A binder for this site in the invasion associated locus B family protein of Methylobacterium tardum faces two kinds of chemistry. A largely apolar helix offers surface to bury, while nearby strands and loops present backbone groups and polar side chains that give up water only at a cost. The starting binder is a 63-residue minibinder that meets this site with two helices and their adjoining loops.

Target sequence: MRLSFAASLALALLTPAAHAAEQLKDEAVTIGPWQVEATYKGQKFEHCVMSRETTDGMNVRFTRDADGLDLSMSSAKWKLGRGKSYPVELAAGTSVLKAEVAASGNGVSVPIKDDRFLKSLKLADSLEVRGEGSTIQVALDKSAAGLDRLESCYTKNLAPTETNPFVAPSKKP

Starting binder sequence: MPKLHNPFKFASKAEEREFERLFREGLDELVEATGGASLTYSQQQAVFDAFGRAFLAEQRRRQ

The predicted pose of the binder on its target:
Amino acid sequence: MRLSFAASLALALLTPAAHAAEQLKDEAVTIGPWQVEATYKGQKFEHCVMSRETTDGMNVRFTRDADGLDLSMSSAKWKLGRGKSYPVELAAGTSVLKAEVAASGNGVSVPIKDDRFLKSLKLADSLEVRGEGSTIQVALDKSAAGLDRLESCYTKNLAPTETNPFVAPSKKP
Amino acid sequence: MPKLHNPFKFASKAEEREFERLFREGLDELVEATGGASLTYSQQQAVFDAFGRAFLAEQRRRQ
């Protein structure tokens, strides 16, 4: 059976600090608490993500795709009804945005399309997600640099062929 | 296709091409088996590293 390669496990490296300090290639970078990376289905680029873990074990993720920016948050401690929506206020600095988060299992997500709120995410110290009687706070330290990198990650991966005004575009895959 | 870091030394270009072919096939099979699961660059790099070590260990066992 030639499948023994697929069953092999990754060996843990003895350099765990290298993971935190290592500047991965252009497809992945660490900016303060944020990991900014490209994401793929197999070999095909899908979107870019900017994520962090809180000390409470919550994962906070901004996803940049063709539709814009999406905020998602998840925790192994959450048990949410699939297909449900919850009204929230998103607050960043002086900007407040009313939205509905869509729940799925252990997480929620919400598209962020308001340009003024997007600018506030770069400037504010924290993001608040205000629900019914409960508020989740997310620190936004280094978010300006993270979000700028997230956009660059996406636009770089969208342009698969160089455009030269002196040469007609090629359609070769 | 992600531009993964390849730290491995292969005995030949033929061996390297076989490794790359099997890795690409494995990623495609993962997508099929999971109904379209996505991996970040770091996750793909971790899979690449693990697969590379297993591949080379198997090649040396056949020598």
């Amino acid at each position: 059976m030639r499948l023994s390669f697929a069953a092999s496990l990754a060996l843990a490296l003895l350099t765990p600090a290298a993971h935190a300090a290592e500047q991965l290639k252009d497809e992945a970078v660490t900016i303060g608490p944020w990991q900014v990376e490209a994401t793929y289905k197999g070999q095909k680029f899908e979107h870019c993500v900017m994520s962090r873990e809180t000390t409470d074990g919550m994962n906070v993720r901004f996803t940049r795709d063709a539709d814009g920016l999406d905020l998602s948050m998840s925790s192994a401690k959450w048990k949410l009804g699939r297909g449900k929506s919850y009204p929230v206020e998103l607050a960043a600095g002086t900007s407040v945005l009313k939205a509905e988060v869509a729940a799925s299992g252990n997480g929620v997500s919400v598209p962020i399309k308001d340009d003024r709120f997007l600018k506030s995410l770069k400037l504010a110290d924290s993001l608040e997600v205000r629900g019914e009687g409960s508020t989740i706070q997310v620190a936004l330290d280094k978010s300006a640099a993270g979000l700028d990198r997230l956009e660059s990650c996406y636009t770089k991966n969208l342009a698969p062929t160089e455009t030269n005004p002196f040469v007609a575009p090629s359609k070769k895959p | 296709m992600p531009k993964l870091h390849n730290p491995f030394k292969f005995a030949s270009k033929a061996e390297e091409r076989e490794f790359e072919r099997l890795f690409r096939e494995g990623l495609d099979e993962l997508v099929e088996a999971t109904g379209g699961a996505s991996l970040t660059y770091s996750q793909q790099q971790a899979v690449f590293d693990a697969f590379g070590r297993a591949f080379l260990a198997e090649q040396r066992r056949r020598q």

All structures and effects on binding described here are computed, and none is measured. Every mutation is in the binder, and each mutant is built from and compared with the reference, the best design up to that point.

## Mutant 1: positions 38 and 42

Serine 38 changes to alanine and serine 42 to arginine; relative to the reference, predicted binding deteriorates sharply. In the reference, loop residue Ser38 hydrogen-bonds to target Glu46, while Ser42, in the second helix, bonds to target Gln35 and Glu37. The mutant cannot be placed reliably on the target, so its contacts are unknown. Arginine may be too long for the niche that serine fills, despite the acid nearby, but the two mutations cannot be judged separately.

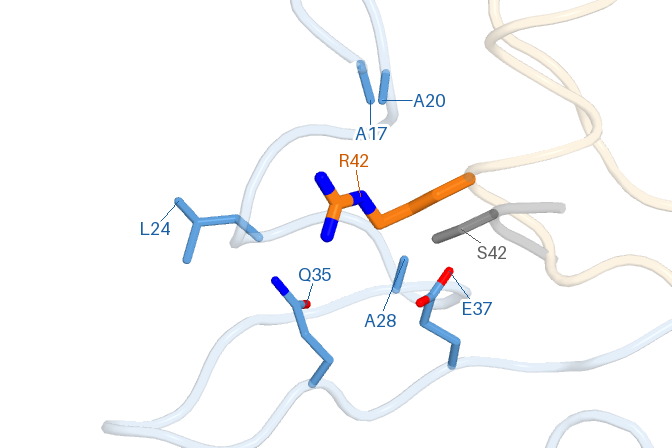
Binder serine 42 to arginine near target Gln35 and Glu37, with the old side chain gray, the new one orange and target residues blue. The close-ups each come from a single predicted structure, whose polar contacts are dashed; the discussion ignores those that don't recur across predictions.

## Mutant 2: position 58

Once glutamate 58 is changed to methionine, the modelled interaction with the target is undermined. Neither side chain keeps a consistent contact with the target from this position late in the second helix, yet the binder shifts its placement. The contacts leave the loss unexplained.

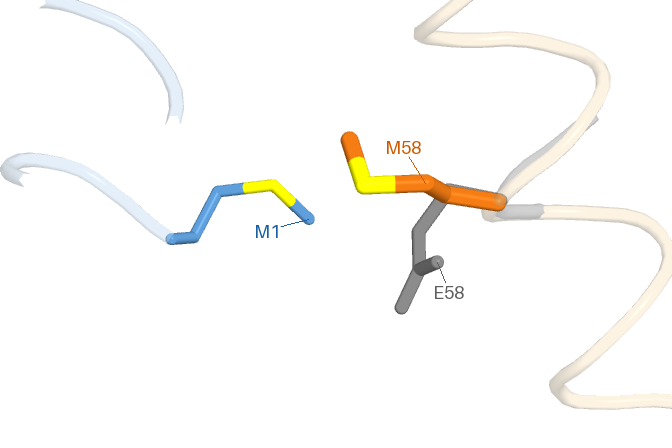
Binder glutamate 58 to methionine near target Met1, with the old binder laid onto the new pose.

## Mutant 3: positions 24 and 58

As a result of changing arginine 24 to histidine and glutamate 58 to isoleucine, predicted affinity decreases. Arg24, in the first helix, rests against target Gln43, and histidine keeps that contact and adds a hydrogen bond. Ile58, like glutamate, has no lasting partner. The binder moves, and its Leu27 loses contact with target Gly42. Either mutation could be responsible, and the new hydrogen bond is not enough to rescue the pair.

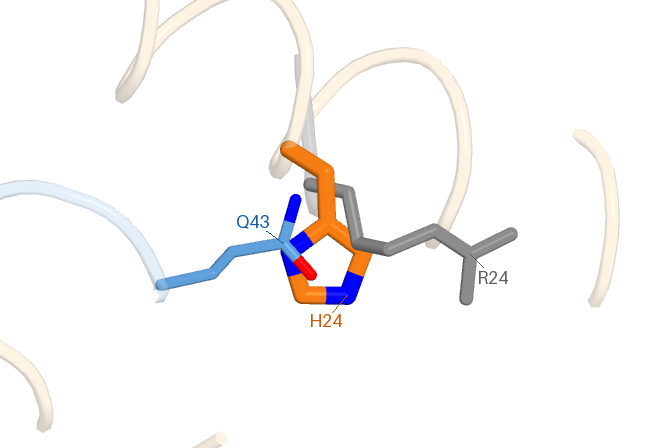
Binder arginine 24 to histidine beside target Gln43.

## Mutant 4: position 38

The outcome of serine 38 to valine is a predicted gain in binding to the target. The serine's hydrogen bond to target Glu46 gives way to packing against target Thr39, Lys41 and Glu46, and binder Thr40 also reaches target Thr39. Even polar side chains have carbon segments that a compact apolar group can cover, which is probably worth more here than a hydrogen bond that water can also supply. Val38 is carried forward in the new reference.

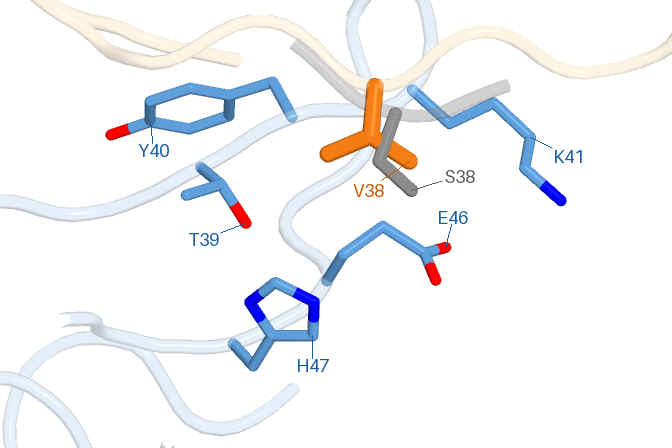
Binder serine 38 to valine among target Thr39, Lys41 and Glu46.

## Mutant 5: positions 38 and 51

Together, valine 38 to histidine and phenylalanine 51 to tryptophan push predicted binding far downward. His38 keeps the valine's partners and adds target Tyr40. In the second helix, Phe51 lies against target Ser4 and Phe5 and makes a backbone hydrogen bond with target Ser8, whereas Trp51 holds no stable contact. The binder is displaced, and its Thr40 leaves target Thr39. The larger ring may not fit against the target helix, although a contribution from histidine cannot be excluded.

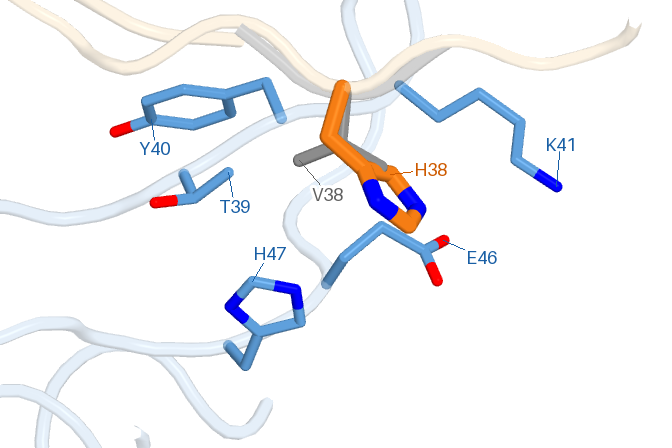
Binder valine 38 to histidine near target Thr39, Tyr40, Lys41 and Glu46, with the old binder laid onto the new pose.

## Mutant 6: position 58

Glutamate 58 changes to methionine, now alongside Val38; relative to the reference, computed binding deteriorates. Glu58 only grazes target Met1, and methionine makes no persistent contact. So faint an interaction hardly explains the result. Every apolar replacement here occurs in a poorer mutant, which suggests an indirect role for glutamate, perhaps through charge or helix stability.

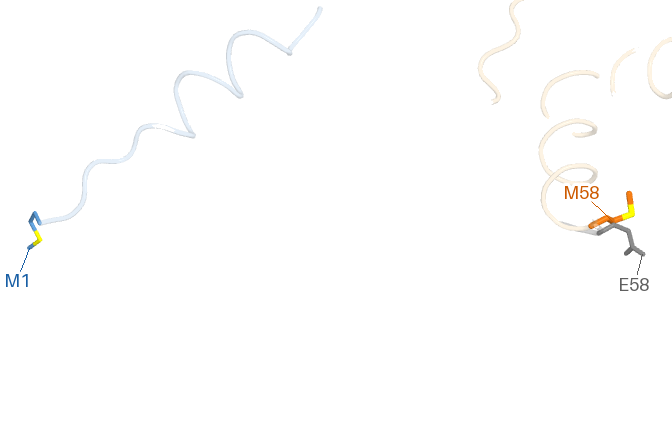
Binder glutamate 58 to methionine near target Met1.

## Mutant 7: position 37

Once alanine 37 becomes asparagine, the predicted interaction is severely undermined. Ala37, in the loop between the helices, lightly brushes target Tyr40, Lys41 and Gly42. Asparagine still skims the first two, and binder Val38 gains contact with target Tyr40. These small differences do not account for so large a loss; a change in the loop's preferred shape is one possibility.

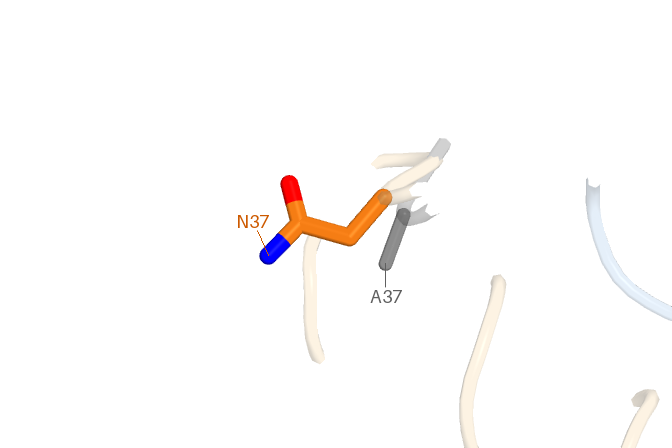
Binder alanine 37 to asparagine, with no target residue close enough to be drawn.

## Mutant 8: position 41

As a result of tyrosine 41 to threonine, expected affinity decreases. At the start of the second helix, Tyr41 lies across target Glu27, Ala28 and Tyr40 and shares a backbone hydrogen bond with target Ala38. Threonine retains that bond, adds another to the Ala38 backbone and touches target Leu24 and Glu27, but gives up Ala28 and Tyr40. Binder Lys3 and Gln45 pick up target Glu27 and Leu24, respectively. The broad aromatic ring appears to be worth more than these additions combined.

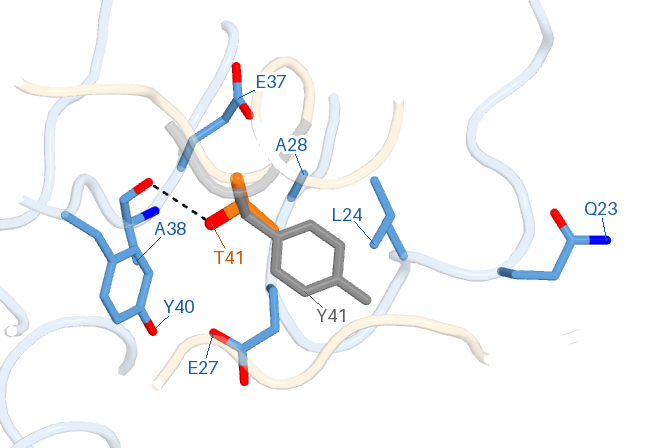
Binder tyrosine 41 to threonine near target Leu24, Glu27, Ala28, Ala38 and Tyr40.

## Mutant 9: position 44

The outcome of glutamine 44 to leucine is a gain in modelled binding. Gln44, in the second helix, packs against target Tyr40 and hydrogen-bonds to the backbone of target Gly42. Leucine keeps only the Tyr40 contact, and binder Thr40 loses target Thr39. The gain despite these losses suggests that an apolar side chain suits the aromatic ring better than an amide, which is costly to strip of water. Leu44 joins Val38 in the reference.

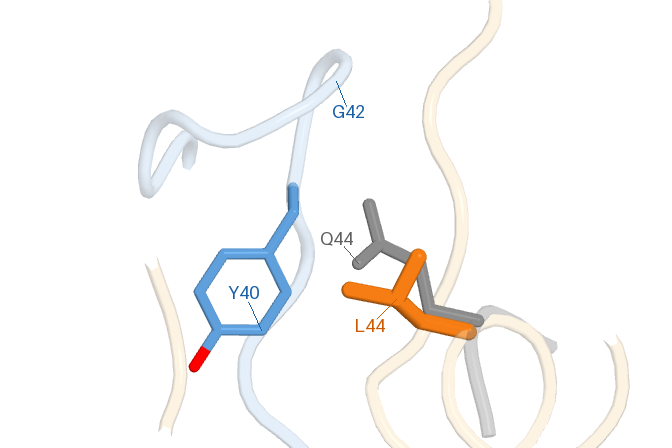
Binder glutamine 44 to leucine beside target Tyr40 and Gly42.

## Mutant 10: positions 12 and 54

In essence, serine 12 to asparagine and alanine 54 to glutamate leave predicted binding where it was. Loop position 12 has no regular target partner with either residue. In the second helix, Ala54 grazes target Ser4 and Ser8, and glutamate grazes target Leu3 and Ser8. Binder Leu27 gains contact with target Phe5, to no evident benefit. Neither new side chain engages the target firmly, and the reference stands.

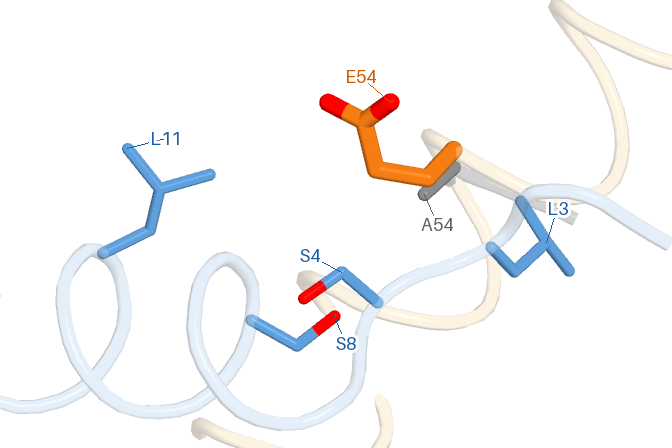
Binder alanine 54 to glutamate near target Leu3, Ser4 and Ser8.

## Mutant 11: position 46

Alanine 46 changes to arginine; relative to the reference, predicted binding persists essentially unchanged. Ala46, in the second helix, sits against target Ala12, while arginine makes only glancing contact with target Ala12, Thr15 and Ala18. The long side chain seems to find room but no acidic partner, and it is not retained.

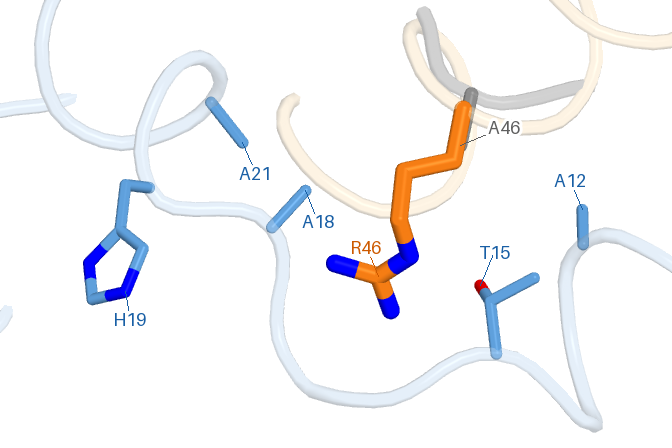
Binder alanine 46 to arginine near target Ala12, Thr15 and Ala18.

## Mutant 12: position 54

Once alanine 54 to glutamate is made on its own, the computed interaction is preserved much as in the reference. The light contact with target Ser8 remains, that with Ser4 disappears, and binder His5 gains contact with target Lys25. The carboxylate forms no hydrogen bond to the target, consistent with its lack of effect. Alanine stays.

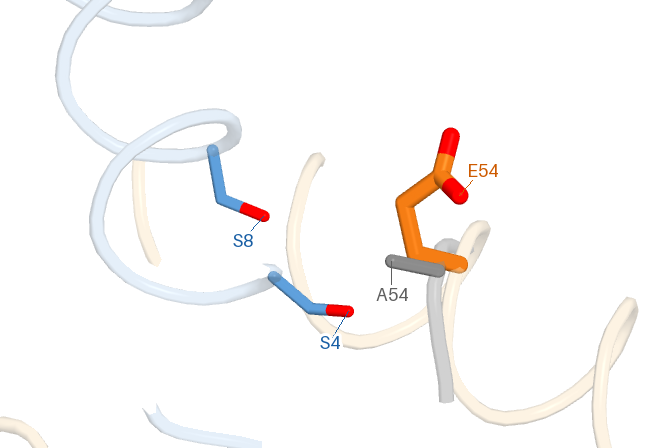
Binder alanine 54 to glutamate near target Ser4 and Ser8.

## Mutant 13: position 26

Following glycine 26 to leucine, predicted affinity holds. Gly26, in the first helix, is in marginal contact with target Phe5, and leucine finds no steady partner, although binder Leu27 gains target Gln43. The added apolar surface apparently goes unburied by the target, and the mutation is not kept.

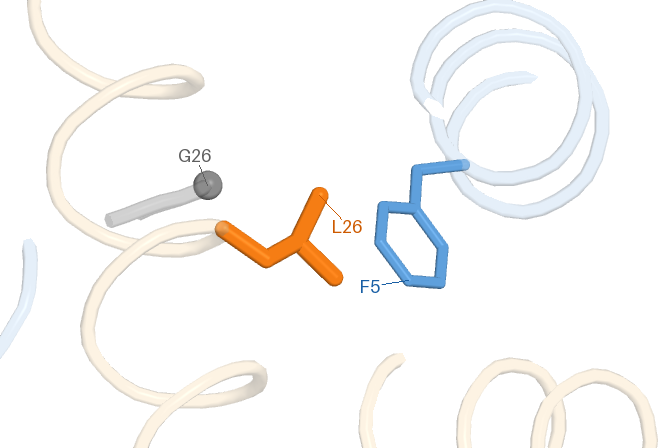
Binder glycine 26 to leucine near target Phe5.

## Mutant 14: position 47

The outcome of valine 47 to isoleucine is no real change in predicted binding. From the second helix, Val47 packs against target Phe5. Isoleucine extends this contact to target Leu9 and Ala12, and binder Phe51 gains packing with target Ser8. Both branched side chains seem to suit this apolar face, and the wider contact brings no clear advantage. The reference keeps valine.

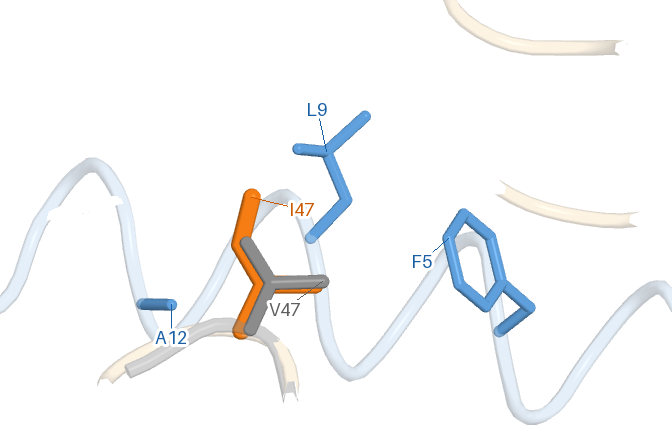
Binder valine 47 to isoleucine against target Phe5, Leu9 and Ala12.

## Mutant 15: positions 39 and 54

Together, leucine 39 to tyrosine and alanine 54 to asparagine push predicted binding upward. Loop residue 39 keeps its backbone hydrogen bond with target Tyr40, and the tyrosine ring now also reaches target Leu13. Asn54 replaces alanine's faint contacts with a hydrogen bond to target Ser8. Binder Gln43 gains target Leu13 and binder Leu27 gains target Gln43, while binder Val38 loses target Lys41. Both mutations plausibly tighten the hold on the target helix, but neither is tested alone. Both enter the reference.

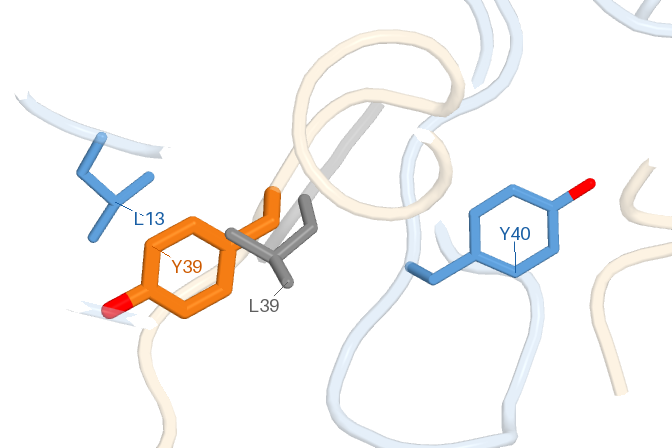
Binder leucine 39 to tyrosine beside target Leu13 and Tyr40.

## Mutant 16: position 27

Leucine 27 changes to arginine; relative to the reference, modelled binding deteriorates markedly. Leu27, in the first helix, nestles against target Gly42 and Gln43, and arginine retains only Gln43. Binder Arg24 loses its packing with target Gln43, binder Asp28 loses its hydrogen bond to the same residue, and binder Val31 leaves target Lys41. New contacts from binder Thr40 to target Thr39 and binder Ser42 to target Gln35 do not compensate. A long, charged side chain probably disrupts the fit of this whole helical face against the target loop.

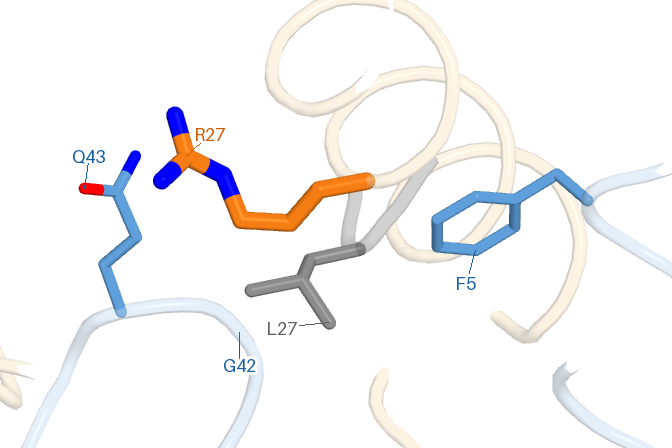
Binder leucine 27 to arginine near target Phe5, Gly42 and Gln43.

## Mutant 17: position 37

Once alanine 37 becomes threonine, the predicted interaction is preserved at about the level of the reference. Both residues make only slight contact with target Tyr40 and Lys41, and the mutation is not adopted. Threonine is tolerated where asparagine, in an earlier reference, was not, so added size or polarity alone is unlikely to explain that loss.

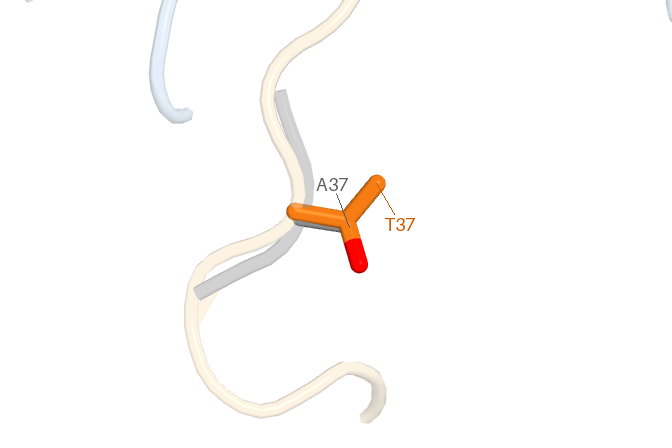
Binder alanine 37 to threonine, with no target residue close enough to be drawn.

## The resulting design

The best design overall is mutant 15, which carries Val38, Tyr39, Leu44 and Asn54. It is predicted to bind far better than the starting binder, and its interface is modelled with confidence.

Final binder sequence: MPKLHNPFKFASKAEEREFERLFREGLDELVEATGGAVYTYSQLQAVFDAFGRNFLAEQRRRQ

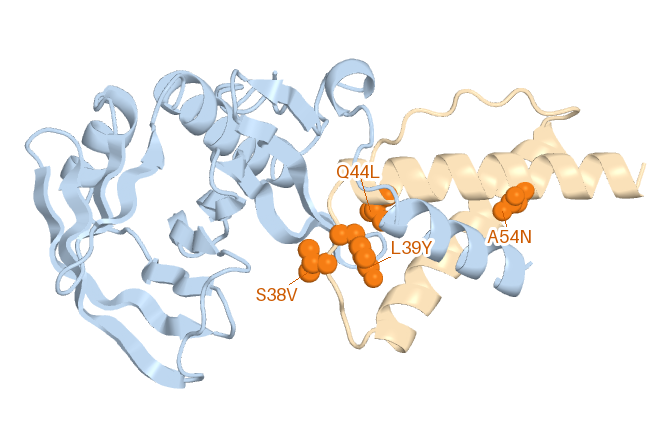
The final complex, with the target pale blue, the binder pale orange and the side chains that differ from the start as orange spheres.

## What the predictions favor

Along the target strand, the predictions favor backbone hydrogen bonds from binder residues 39 and 41 to target Tyr40 and Ala38, surrounded by apolar packing. This means a compact valine at binder position 38, an aromatic ring at 41 and leucine at 44. Binder Ser42 supplies hydrogen bonds to target Glu37. At the target's Gly42 and Gln43 loop, the favored arrangement is binder Leu27 flanked by Arg24, Asp28 and Val31.

The target helix is covered by binder Phe23, Leu30, Phe51 and a branched apolar residue at 47, where valine and isoleucine serve about equally. Binder Tyr39 against target Leu13 and binder Asn54 bonded to target Ser8 are favored as a pair.

The predictions argue against binder arginine at 27, asparagine at 37, threonine at 41 and apolar replacements for Glu58. Arg42 and Trp51 are suspect, though each appears only with a second mutation. Extra bulk at binder positions 26 and 46 brings no predicted benefit, and at this site a hydrogen bond appears to be a poor trade for well-placed apolar packing.